# A minibinder against a Jeotgalibacillus sporulation protein

The target is a sporulation protein from Jeotgalibacillus, and the sequence used here may be a single domain of it.

Target sequence: MIKKLTNMLSPGKGKVDLVLDQDVLIPGALITGTFYLQGPKKRKKVSRLECDLMAFDPKHLNEKPVEIATTIYMSKEIDRDFFREIPFSYTIPEHLKDKSDQCRYRFRTKLIFEDQVQYIDHDELKAE

Starting binder, 63 residues: MIIFKVDLKGGLTATITARMDEEGDLAFPMNNRDNGGREPADIRREVAEIVRRHDAEIKALLQ

Modelled complex:
Amino acid sequence: MIKKLTNMLSPGKGKVDLVLDQDVLIPGALITGTFYLQGPKKRKKVSRLECDLMAFDPKHLNEKPVEIATTIYMSKEIDRDFFREIPFSYTIPEHLKDKSDQCRYRFRTKLIFEDQVQYIDHDELKAE
Amino acid sequence: MIIFKVDLKGGLTATITARMDEEGDLAFPMNNRDNGGREPADIRREVAEIVRRHDAEIKALLQ
Repeated sequence: MIKKLTNMLSPGKGKVDLVLDQDVLIPGALITGTFYLQGPKKRKKVSRLECDLMAFDPKHLNEKPVEIATTIYMSKEIDRDFFREIPFSYTIPEHLKDKSDQCRYRFRTKLIFEDQVQYIDHDELKAE
Repeated sequence: MIIFKVDLKGGLTATITARMDEEGDLAFPMNNRDNGGREPADIRREVAEIVRRHDAEIKALLQ
């Protein structure tokens, strides 16, 4: 259903990509990964990286945040020479076991700049 | 590493742990599980503004 249309890192454009070490949703389990940040061609000041656990409800065709996975506040101008790897870890909430068959879950990662431009990445989690 | 508290709107207090990364910039990883009924987006914007406003002061204290 949902496909990543473009998630490759590309020189000269700002991008954010989360690469997960585990892609199975297991309530209560620790999930780990790495954020890969790449700076934009035009120098811009980064505000923050946001990562949210999202739930998609196929009956109502909507997607809602379940929980903040992490927020990383930064104060740095970056450009095309910028590349950074940031470790990610997050414990999946135990309460999701009550809903896991009715919703699909994914991480939504945003890299947000002070001029309100944002880059978005999605990483889908598989059911057990 | 510096730990300090900031007052947010609605009577909330955020505890901020500030550290320099390898490039000399600040990184403030925060997992907020209690936002006092405020929307996460509003909290995130408020904290981002505090970090922006006090960037130079925080970096000076970390050296």

The site lies on the target's β-strands, chiefly the stretch from Pro65 to Lys76, with the acidic Glu50 and Asp52 and the basic Arg84 nearby. The binder pairs its third strand with the backbone of target Thr71 and Tyr73 and lays a helix over the neighbouring side chains.

All structures and outcomes here are computed rather than measured, with the effect of each change inferred from the predicted interface. Each variant is made from, and compared with, the template, meaning the best design up to that point.

## The pairing strand and the loop after it

The first variant carries Arg33→Pro, in a binder loop where the arginine forms a salt bridge with target Glu67. The change is predicted to be neutral, and the starting design remains the template. Pro33 rests against target Ile68 instead, so a nonpolar contact may offset the lost charge pair, or the salt bridge may be worth little.

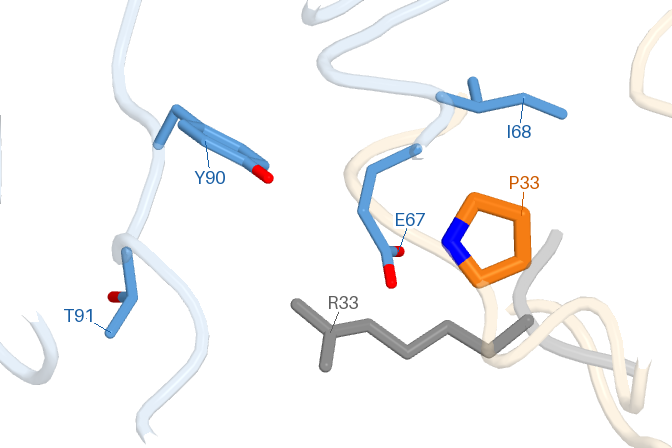
Arg33→Pro near target Glu67 and Ile68, with the old side chain in gray, the new one in orange and target residues in blue. Only one of the repeated predictions is pictured each time, with dashes for its possible hydrogen bonds; only those that persist from model to model count as bonds in the text.

Phe28→Tyr + Asn35→Arg alters both strand and loop. Binder Phe28 pairs with the backbone of target Tyr73 and lies against that residue, while Asn35 has no steady partner. The modelled interface improves greatly, and this variant becomes the template. Tyr28 keeps the same contacts, Arg35 hydrogen-bonds to the backbone of target Pro65, and binder Asn31 gains a hydrogen bond to target Thr70. The longer arginine may anchor the loop, but this variant cannot separate the two changes.

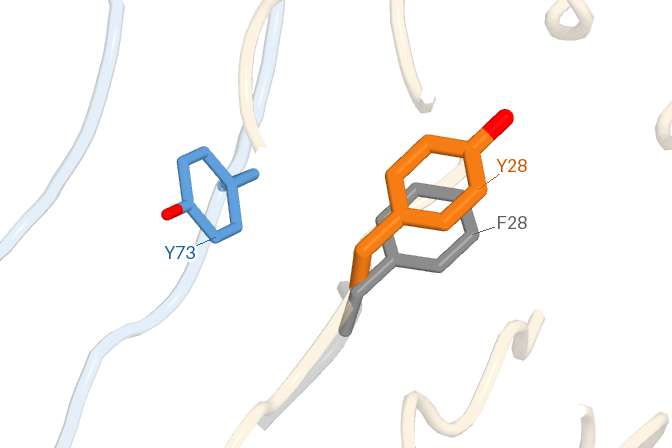
Phe28→Tyr beside target Tyr73.

Ala27→Ser changes a strand residue that only grazes target Ile72 and Tyr73. It is predicted to stabilize the complex and is carried forward. Serine makes no more contact than alanine, so the gain has no clear local explanation. It may be indirect: binder Arg33 now engages target Ala69 and binder Asp25 pairs with target Arg84, although binder Asp21 loses a salt bridge to target Lys76.

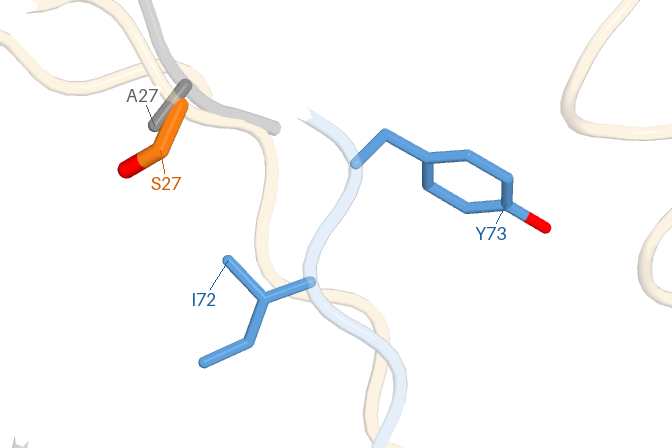
Ala27→Ser next to target Ile72 and Tyr73.

## The helix and the flanking loops

Tyr28→Ile + Arg44→Asn replaces the strand residue lying on target Tyr73 and a residue of the helix. Binder Arg44 forms salt bridges with target Glu50 and Asp52, touches Ile68, and hydrogen-bonds to Cys51, Thr70, Thr71 and Tyr73. The pair is predicted to be strongly deleterious and is dropped. Ile28 preserves the strand pairing, and Asn44 still hydrogen-bonds to target Glu50, Thr71 and Tyr73, but both salt bridges vanish. Losing the charge that matches the acidic patch is a likely cause, though the missing ring at position 28 may contribute.

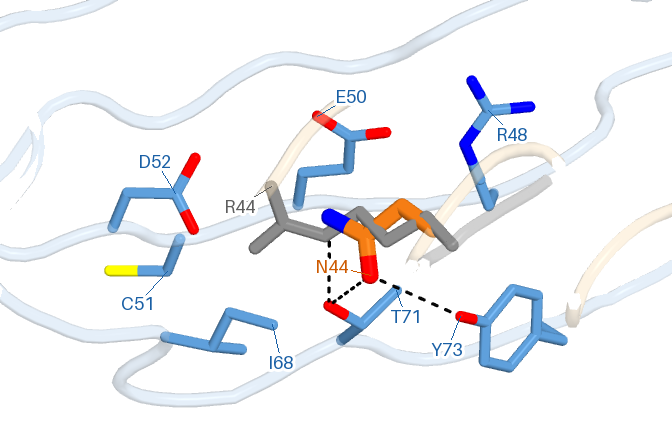
Arg44→Asn among target residues including Glu50, Asp52, Thr71 and Tyr73.

Glu23→Asp + Arg35→Asn shortens two loop side chains. In the template, Glu23 leans on target Arg84, while Arg35 bonds to the backbone of target Pro65 and touches Ile68. The modelled interface deteriorates, so the template stays. Asp23 forms salt bridges with target Lys76 and Arg84, but Asn35 merely brushes target Val66, and binder Arg33 lets go of target Ala69. A looser loop around position 35 plausibly outweighs the added charge pairs.

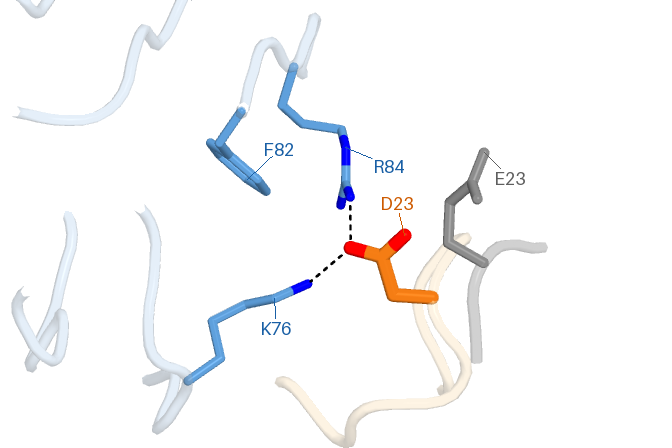
Glu23→Asp with target Lys76, Phe82 and Arg84.

Arg35→Tyr, made alone, replaces that same partner of target Pro65 and Ile68 with an aromatic residue. It is predicted to destabilize the complex and is not kept. Tyr35 still lies against Ile68, but the hydrogen bond to Pro65 is gone, as is the contact between binder Pro40 and target Pro65. This suggests that packing at position 35 cannot stand in for a long, flexible donor that reaches the target backbone.

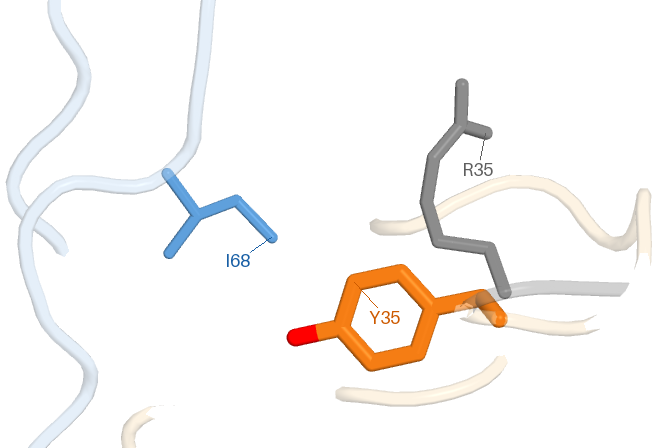
Arg35→Tyr near target Ile68, with the old binder superimposed on the new pose.

Arg44→Trp puts a large ring system where the helix arginine meets target Glu50, Asp52 and the surrounding backbone. The modelled interface deteriorates sharply, and Arg44 is retained. The variant cannot be placed on the target with any confidence, so its contacts are unknown. Tryptophan is rigid and uncharged, and probably can neither fit this polar spot nor replace arginine's hydrogen bonds.

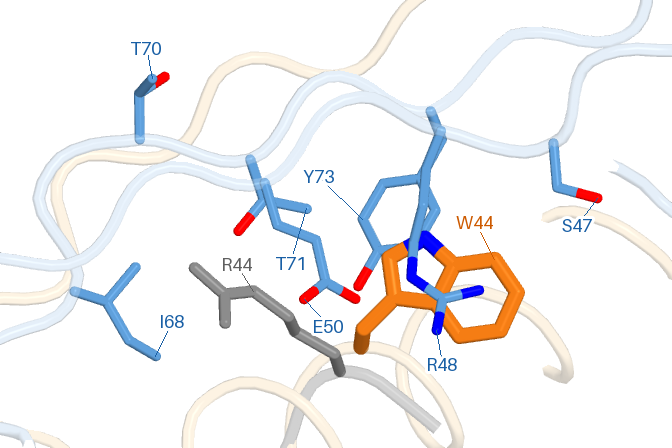
Arg44→Trp, with the variant superimposed on the earlier design's pose, near target Glu50, Ile68, Thr71 and Tyr73.

In Glu23→Gln + Arg35→Leu, two binder residues lose their charge: the glutamate beside target Arg84 and the arginine that reaches target Pro65 and Ile68. The combination is predicted to be deleterious and is set aside. Gln23 still touches Arg84 and Leu35 still touches Ile68, but a leucine side chain cannot hydrogen-bond to Pro65. That loss is shared with asparagine and tyrosine at position 35, making it the likelier cause, although an effect of Gln23 is not excluded.

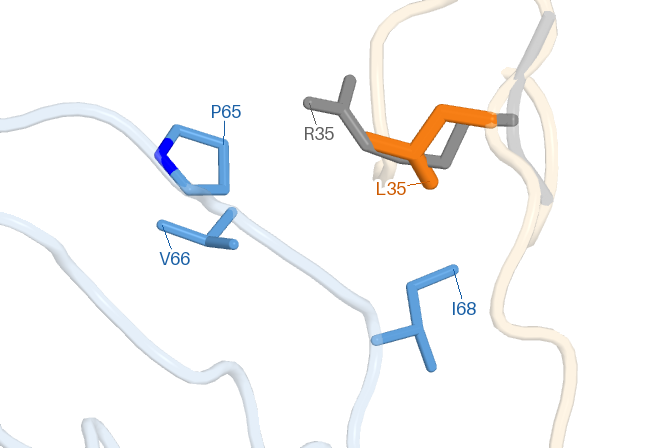
Arg35→Leu beside target Pro65, Val66 and Ile68.

## The middle of the strand and the acidic turn

Pro29→Gln falls in the pairing strand, where the proline makes only glancing contact with target Thr71 and Ile72. Predicted to be beneficial, the change enters the template. Gln29 hydrogen-bonds to target Thr70 and lies against Ile72, while binder Asp21 and Glu23 gain salt bridges to target Lys76 and a few other contacts shift. The longer polar side chain probably helps, and removing proline may also let the strand adopt a more regular shape.

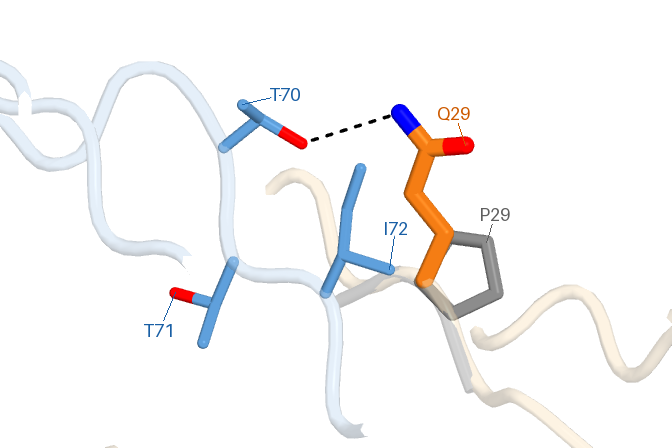
Pro29→Gln alongside target Thr70, Thr71 and Ile72.

Asp21→Tyr + Gln29→Pro replaces a second-strand aspartate that bridges target Lys76 and Arg84, along with the glutamine on target Thr70 and Ile72. Together they are predicted to destabilize the complex severely, and neither is kept. Tyr21 rests on Arg84 without a salt bridge, and Pro29 touches Ile72 but offers Thr70 no hydrogen bond. Restoring proline undoes the previous gain, and the size of the drop suggests a further cost from losing the negative charge at position 21.

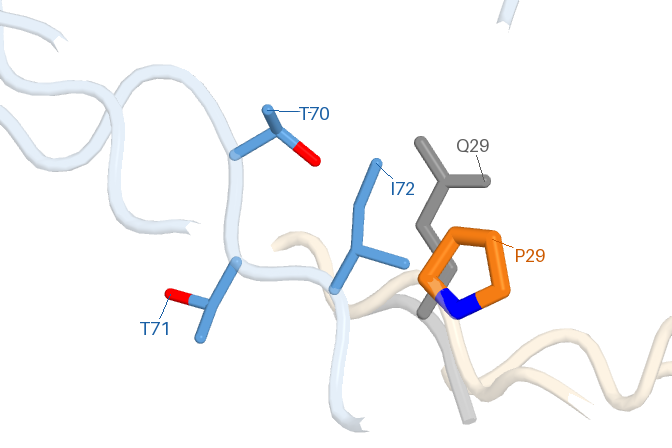
Gln29→Pro alongside target Thr70, Thr71 and Ile72.

## The helix face and the edges of the site

Ile43→Phe enlarges a helix residue that sits against target Ile68. The modelled interface holds about level, and the template keeps isoleucine. Phe43 meets the same target residue, so this nonpolar contact seems to accept either a branched or an aromatic side chain.

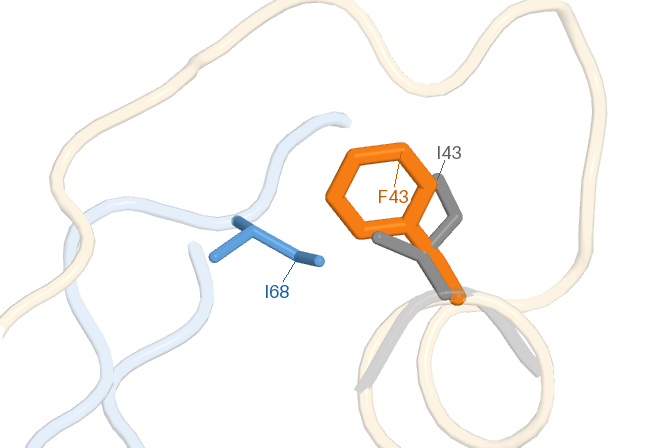
Ile43→Phe with target Ile68.

Glu23→Asp now appears alone, in a template where the glutamate forms a salt bridge with target Lys76. The predicted effect is neutral, so Glu23 stays. Asp23 pairs with both Lys76 and Arg84 of the target, and binder Glu22 also reaches Arg84. Extra salt bridges may add little where other binder acids already serve these residues. The result also points to position 35 as the source of the loss with Glu23→Asp + Arg35→Asn, although that template was different.

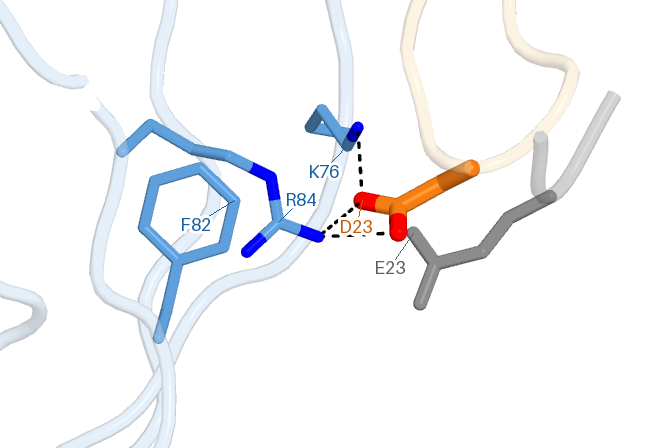
Glu23→Asp near target Lys76, Phe82 and Arg84.

Ala48→Leu adds bulk where the binder helix touches target Tyr73. It is predicted neither to stabilize nor to destabilize the complex, and is not adopted. Leu48 contacts the same tyrosine and finds no further partner, which suggests there is room for a larger side chain but little more surface to bury.

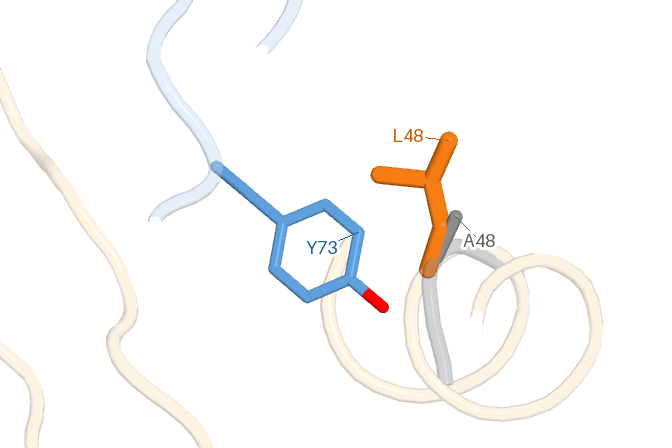
Binder Ala48→Leu beside target Tyr73.

Asp34→Lys reverses the charge of a loop residue with no lasting target contact. The modelled interface is essentially unaffected, and the template stands. Lys34 also lacks a steady partner, probably because this position faces solvent.

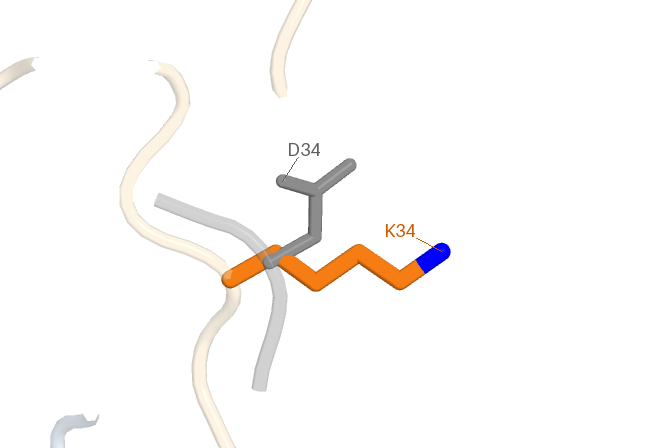
Asp34→Lys, with no target residue close enough to be drawn.

Asp21→Glu + Val47→Leu adds one carbon to each of two binder side chains. Asp21 pairs with target Lys76 and Arg84, and Val47 lies on target Tyr73. The variant is predicted to be highly deleterious and is discarded. Leu47 still meets Tyr73, whereas Glu21 holds no steady target contact despite keeping its charge. The salt bridges may depend on aspartate's shorter reach, but neither change is tested alone, so crowding by leucine remains possible.

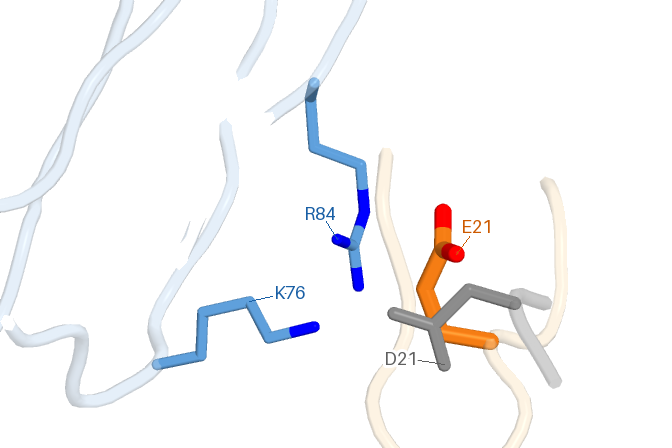
Asp21→Glu with target Lys76 and Arg84.

Asn32→Ser shortens a loop residue that only skims target Ile68. This change is predicted to be neutral and is left out. Ser32 stays at the fringe of target Ile68 and Ala69, so neither side chain appears to contribute much.

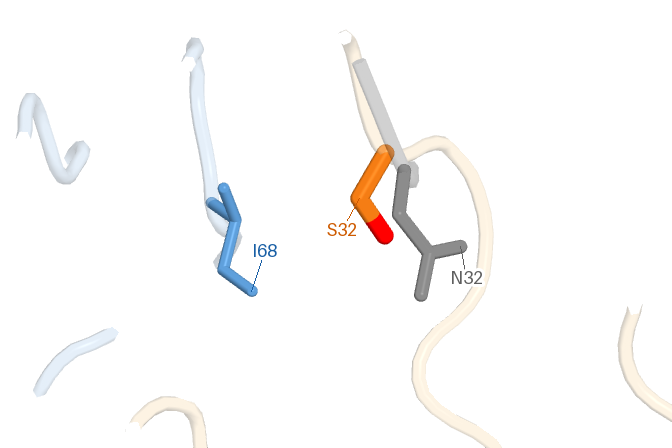
Asn32→Ser near target Ile68.

## The whole interface

The best design overall carries Ala27→Ser + Phe28→Tyr + Pro29→Gln + Asn35→Arg. Its modelled interface is far better than that of the starting binder and is predicted with confidence.

Final binder: MIIFKVDLKGGLTATITARMDEEGDLSYQMNNRDRGGREPADIRREVAEIVRRHDAEIKALLQ

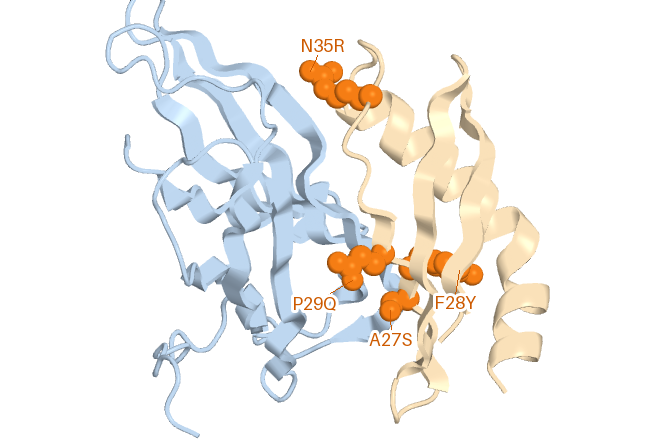
The final complex, with the target in pale blue, the binder in pale orange and the side chains that differ from the start as orange spheres.

## What this target wants from a binder

The predictions favor a binder strand paired with target Thr71 and Tyr73, backed by a helix that presents arginine at position 44 to target Glu50 and Asp52. Along that strand they prefer glutamine to proline at 29, where it reaches target Thr70, and serine to alanine at 27, for unclear reasons. Tyrosine at 28 fits against target Tyr73, though its own contribution is not isolated.

At one end of the site, the predictions favor arginine at binder position 35, bonded to the target backbone around Pro65. At the other, they favor aspartate at 21 facing target Lys76 and Arg84, although that evidence comes only from paired changes. Binder positions 23, 32, 33, 34, 43 and 48 each tolerate the single substitution tried. The changes to avoid, by these predictions, are replacing binder Arg44 or Arg35 with an uncharged residue, putting proline at 29 and, less certainly, lengthening or neutralizing Asp21.